Engineer: The target is a DUF4878 domain-containing protein: MRRKPTALALAVALAAAFAACGESDQEQAREVAQDYVEASNEGDFEAVCELYSQQFIEELGVGDCAAFVEENSSGAESELELVDVRAREDVATADIDIVSEGGGPIRVGLRMELNDADEWEIVSLQ

The starting nanobody, numbered sequentially rather than by an antibody scheme, is: QVQLVESGGGSVQAGGSLRLSCVASGDTFRINIMGWFRQAPGKEREGVAALSKIDGSTYYADSVKGRFTVSLDNAKNTVYLQMNSLKPEDTALYYCAATLFWGIANIKPSNYSYWGQGTQVTVSA

The two are predicted to dock like this:
Amino acid sequence: MRRKPTALALAVALAAAFAACGESDQEQAREVAQDYVEASNEGDFEAVCELYSQQFIEELGVGDCAAFVEENSSGAESELELVDVRAREDVATADIDIVSEGGGPIRVGLRMELNDADEWEIVSLQ
Amino acid sequence: QVQLVESGGGSVQAGGSLRLSCVASGDTFRINIMGWFRQAPGKEREGVAALSKIDGSTYYADSVKGRFTVSLDNAKNTVYLQMNSLKPEDTALYYCAATLFWGIANIKPSNYSYWGQGTQVTVSA
């Protein structure tokens, strides 16, 4: 326990410095993009939709986000692979490959923005 | 918000040609896939052709392959459906559709969130 460096602690502290200060915006944005990829590949479409901003859900124009994503993501033999994430100030982008059997990967993108609680949300797909 | 307006429908004799246009407005740079669908009286809406703005690929229903061509003018936010060698069974109300969601280009109506009001195509024998 006391071998926890930092810890933690530091309570408090470090982190004040701690989690927020211990991880860059790049790392935090990457975590959201990775969560998106993992939830998508696992078929946890409620979890996928929790990563979307409310405004993006409204712009999709659908009544049930999870059901919509499930219908649009059910490529039987495809999956997502995270390629790269770049964060700058309050915007981040992730490059993702859609990988399927028999075809080459298709490169798509996530755009993420920080919300009022300083949490990254997905605001568009490209 | 995205709005879609179709034009170019009309009446033609079998063997003729028509070109449909669909102009998108609003948040058009966020559109990832556009498609053409049709519905004849008493039938379910069916997919005709689709184009992905992501990789430029196209997809066609078997009933129209070789006769119809979908294309995009990105600068004008306009997708076209060139319909050649028209047959009476092509008679239908034709809809343009779009989605902001990514994915594989396809002709499933459920994958599309924005729809035009349709343009009538009538092919007489």

Where do they meet?

Analyst: Every structure and binding effect here is predicted, not measured. In the binder's CDR3, F101 lies against target F68, V69, N72 and L125, while W102 covers target Y36, V108, G109, L110 and L125. In CDR1, R30 forms a salt bridge with target E59, and F29, R30 and N32 hydrogen-bond to a target strand.

Engineer: How does F29->Y/S110->T compare with our reference, the starting design?

Analyst: It probably matches the reference, which stays. Y29 loses the backbone hydrogen bond to target Q126, and T110, like serine, only grazes the target. Near target E59, binder L100's packing disappears, but so does binder D27's like-charge approach, perhaps offsetting the losses.

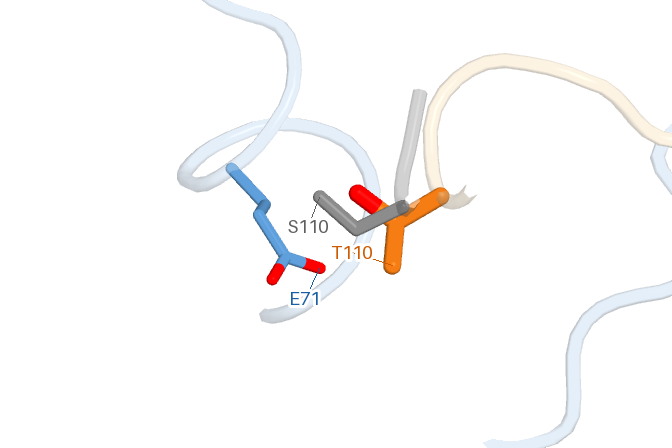
S110->T is shown with the old side chain gray, the new one orange and target E71 blue. In every panel, a dashed line is a polar contact in that particular model; the discussion ignores those that don't recur across predictions.

Engineer: Give me a call on T99->S/N111->Q: keep, cut or indifferent?

Analyst: Indifferent; predicted binding is flat, so the reference stands. Position 99 loses a faint contact. The longer Q111 still touches target N72, hydrogen-bonds to it and reaches target F68, but binder F29's lost hydrogen bond may cancel those gains.

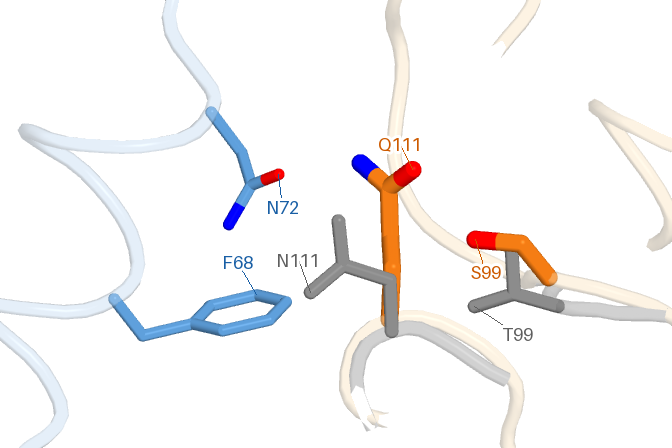
N111->Q/T99->S appears with target F68 and N72, the old binder overlaid on the new pose.

Engineer: How would you describe the impact of D55->F/N111->F?

Analyst: Negative, most likely. F55 gains packing against target I98 and I106, and F111 adds target F68. However, binder W102 loses target G109 and binder Y114 loses its bond to target E59's backbone, suggesting the added bulk unsettles existing contacts.

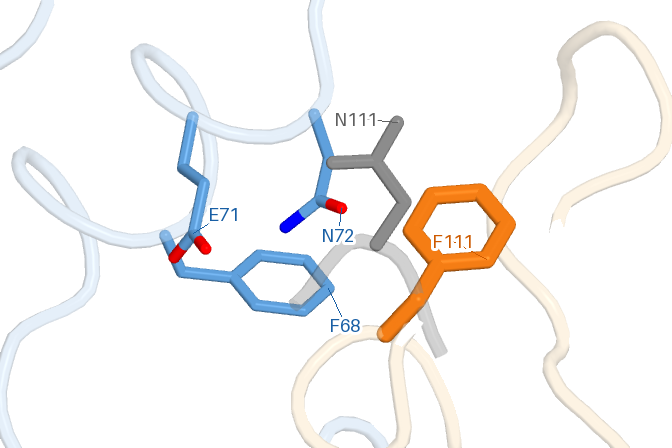
N111->F is shown beside target F68, E71 and N72.

Engineer: Briefly, what is the expected effect of W102->Y/Y114->N?

Analyst: It is expected to diminish binding sharply. This candidate cannot be placed reliably, so its contacts are unknown. Tyrosine may underfill tryptophan's broad hydrophobic patch, though replacing Y114, which bonds to target E59's backbone, could contribute.

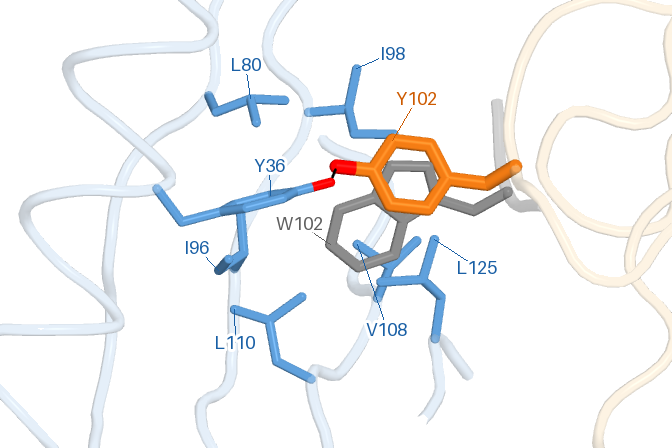
W102->Y appears among target residues including Y36, V108, L110 and L125.

Engineer: Does R30->Y/I54->T make the binder stickier?

Analyst: No, it is predicted to be less sticky. Y30 rests on target S124 but gives up the salt bridge to target E59 and the hydrogen bond to target V123's backbone. The smaller, polar T54 merely brushes target V108, where isoleucine packs. Either loss could matter.

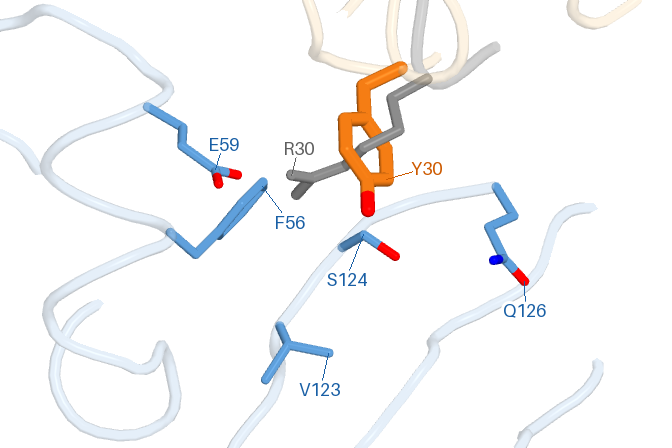
R30->Y is shown with target F56, E59, V123, S124 and Q126.

Engineer: Does T99->S/I104->P leave affinity unchanged?

Analyst: No, predicted affinity increases, making this the reference. Neither new residue touches the target steadily. Binder F29, R30 and L100 gain packing on target Q126, S124 and F56 respectively, although two backbone hydrogen bonds go. Proline may stiffen CDR3 usefully, but its effect is not isolated.

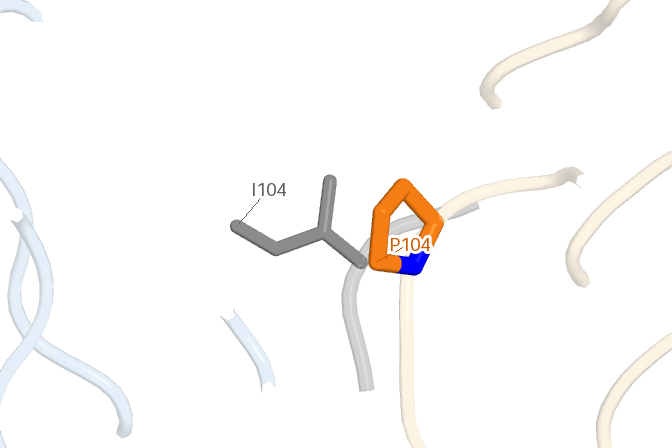
I104->P is shown with no target residue near enough to draw.

Engineer: Evaluate F101->K/S113->K against that reference.

Analyst: It probably underperforms by a wide margin, and no dependable pose emerges. Lysine would put a charge into F101's largely hydrophobic site, which is usually costly. S113's hydrogen bond to target E59's backbone is also at risk.

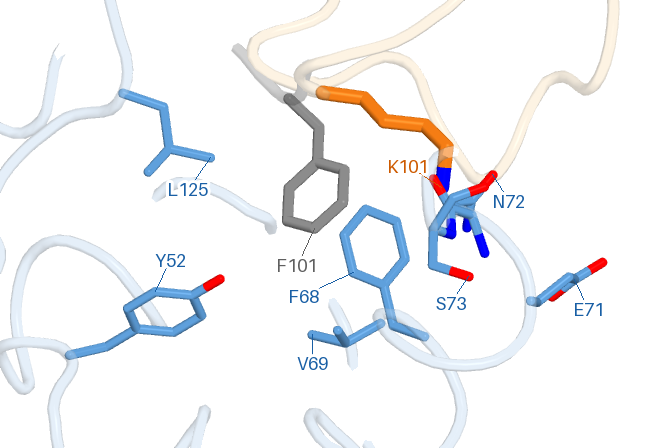
F101->K is overlaid on the earlier pose, near target F68, V69, N72 and L125.

Engineer: Keep or cut L100->N/K108->N?

Analyst: Cut; modelled binding worsens greatly, with no trustworthy placement. In the reference, L100 packs against target F56 and E59, while K108 only skims target E71 and N72. Losing leucine's nonpolar surface is a plausible cause, though both mutations come together.

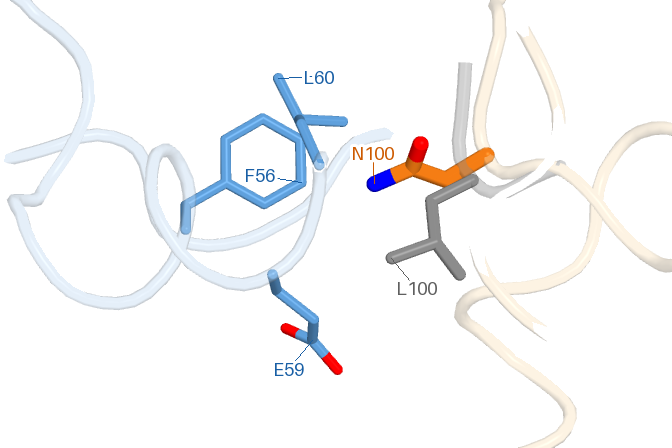
L100->N is overlaid on the earlier pose beside target F56, E59 and L60.

Engineer: What impact does K108->G/N111->F have?

Analyst: Most likely a negative one. F111 trades asparagine's hydrogen bond to target N72 for packing, and G108 drops lysine's light contacts. The missing bond or a floppier loop could be responsible.

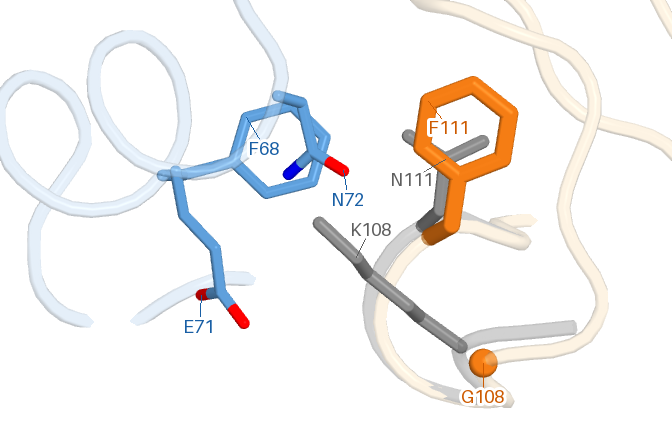
N111->F/K108->G appears with target F68, E71 and N72.

Engineer: What should I expect from N32->L/D55->W?

Analyst: Much weaker predicted binding, with the pose unresolved. Leucine's side chain cannot hydrogen-bond to target L125's backbone, N32's partner. Tryptophan also adds considerable bulk where D55 lightly touches target I106, so either mutation may be at fault.

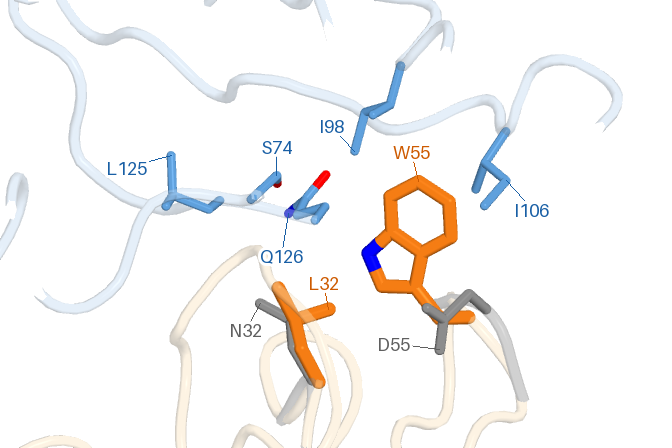
D55->W/N32->L is overlaid on the earlier pose, with target S74, I98, I106, L125 and Q126.

Engineer: Is the binder stickier with N111->Q/Y114->P?

Analyst: No, far less sticky by prediction. Q111 touches target N72 without asparagine's hydrogen bond, and P114 loses tyrosine's bond to target E59, though binder W102 gains target L80. Since Q111 appears in an earlier neutral candidate, backbone distortion by proline seems the likelier cause.

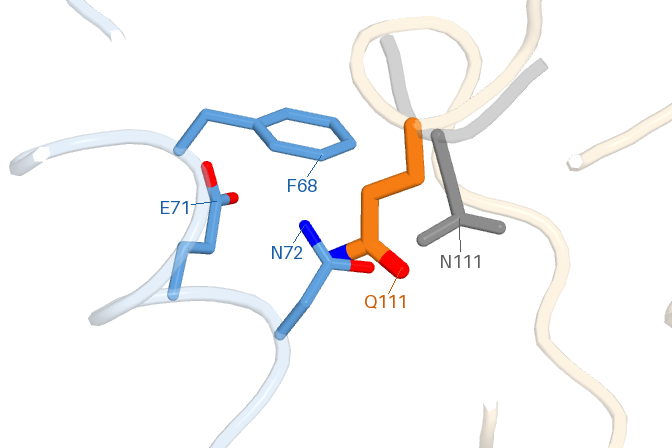
N111->Q is shown near target F68, E71 and N72.

Engineer: Does affinity stay the same with I33->G/N111->Y?

Analyst: No, computed affinity rises, and this becomes the reference. Y111 exchanges the hydrogen bond to target N72 for packing against target F68 and N72. Position 33 has no stable contact before or after. Phenylalanine at 111 appears in two losing candidates, so a ring alone may not explain the gain.

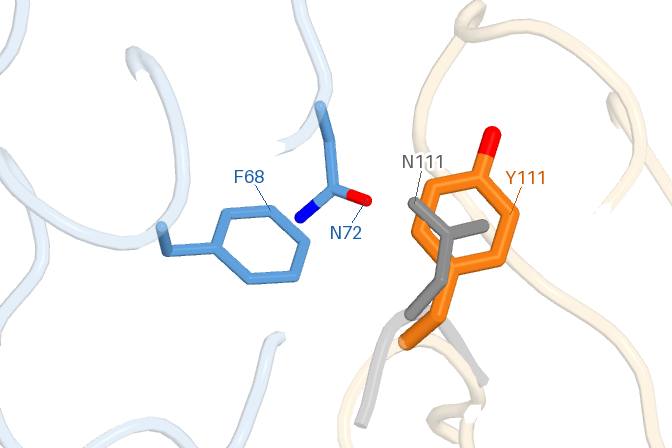
N111->Y appears beside target F68 and N72.

Engineer: How does F101->H/S110->W measure up?

Analyst: It probably falls far below the reference. The smaller, more polar H101 retains only target F68. W110 packs against target F56, L60 and L125, unlike the peripheral serine, and binder K108 loses a hydrogen bond to target N72. This suggests a rearranged interface that compensates poorly for losing phenylalanine.

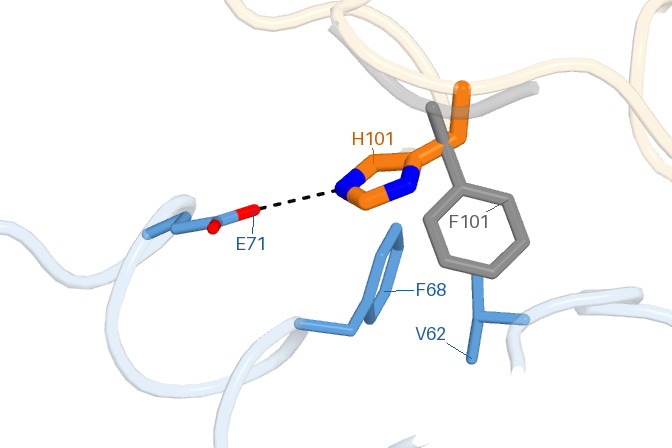
F101->H appears with target V62, F68 and E71, the old binder overlaid on the new pose.

Engineer: What is your call on F101->Y/Y111->R?

Analyst: Cut; predicted binding worsens. Y101 loses target V69, perhaps because its hydroxyl fits poorly there. R111 hydrogen-bonds to target N72 but leaves target F68, and binder K108's bond to that asparagine disappears.

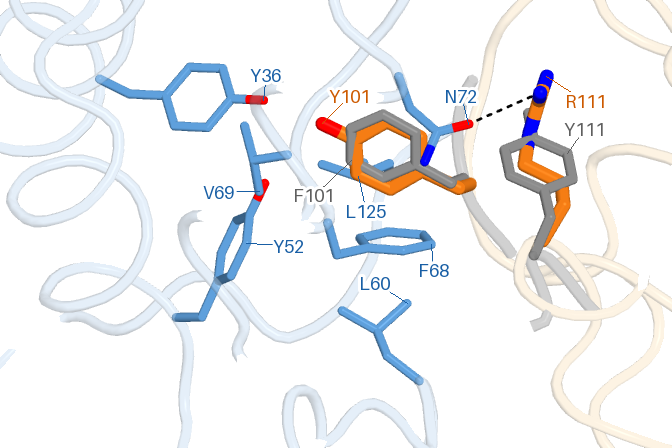
F101->Y/Y111->R is shown among target residues including F68, V69, N72 and L125.

Engineer: Describe the impact of I54->V/D55->E.

Analyst: Negligible, most likely, so neither mutation carries forward. Valine preserves isoleucine's hydrophobic contact with target V108. The longer E55 gains a hydrogen bond to target S74, which may be worth little in competition with water.

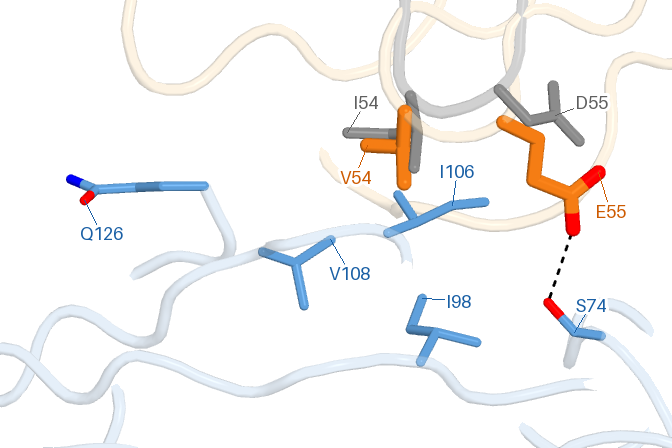
I54->V/D55->E appears with target S74, I98, I106, V108 and Q126.

Engineer: What is the expected effect of A105->V/Y114->Q?

Analyst: It is expected to enhance binding, and becomes the reference. The mutated residues' contacts don't explain why: position 105 makes no steady contact either way, and Q114 loses tyrosine's hydrogen bond to target E59. The loops may settle differently, since binder P104 gains target S73 and S74 and binder D55 gains target I106, while binder L100 leaves target F56.

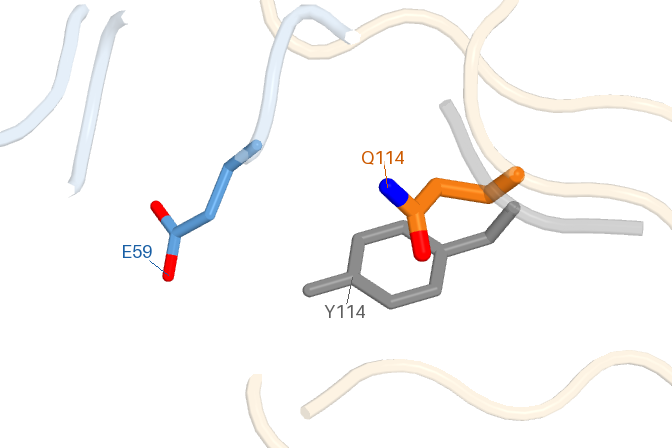
Y114->Q is shown beside target E59.

Engineer: Which design is best overall?

Analyst: The one carrying I33->G/T99->S/I104->P/A105->V/N111->Y/Y114->Q, with a confidently modelled interface and far better predicted binding than the start: QVQLVESGGGSVQAGGSLRLSCVASGDTFRINGMGWFRQAPGKEREGVAALSKIDGSTYYADSVKGRFTVSLDNAKNTVYLQMNSLKPEDTALYYCAASLFWGPVNIKPSYYSQWGQGTQVTVSA

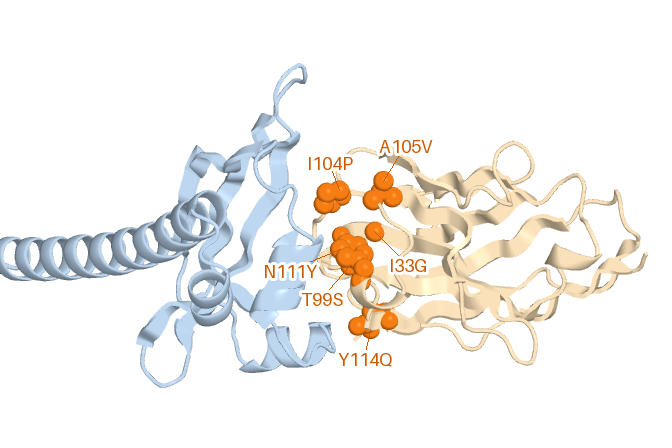
The final complex shows the target pale blue, the binder pale orange and the mutated side chains as orange spheres.

Engineer: What does this target want from a binder?

Analyst: The predictions favor an aromatic core, with binder F101 against target F68, V69 and L125, and binder W102 across the patch around target Y36 and L110. Around it, they favor R30's positive charge at target E59, N32's hydrogen bond to the target backbone, and nonpolar side chains at binder 54 and 100. In the best design, binder Y111 covers target F68 and N72, and binder K108 pairs with target E71.

They also favor combinations that may reshape loops: every improvement includes a position with no steady target contact. They disfavor charged or more polar replacements at binder 100 and 101, a smaller ring at 102, bulky aromatics at 55 and proline at 114. Because the mutations come in pairs, each single-position preference remains an inference.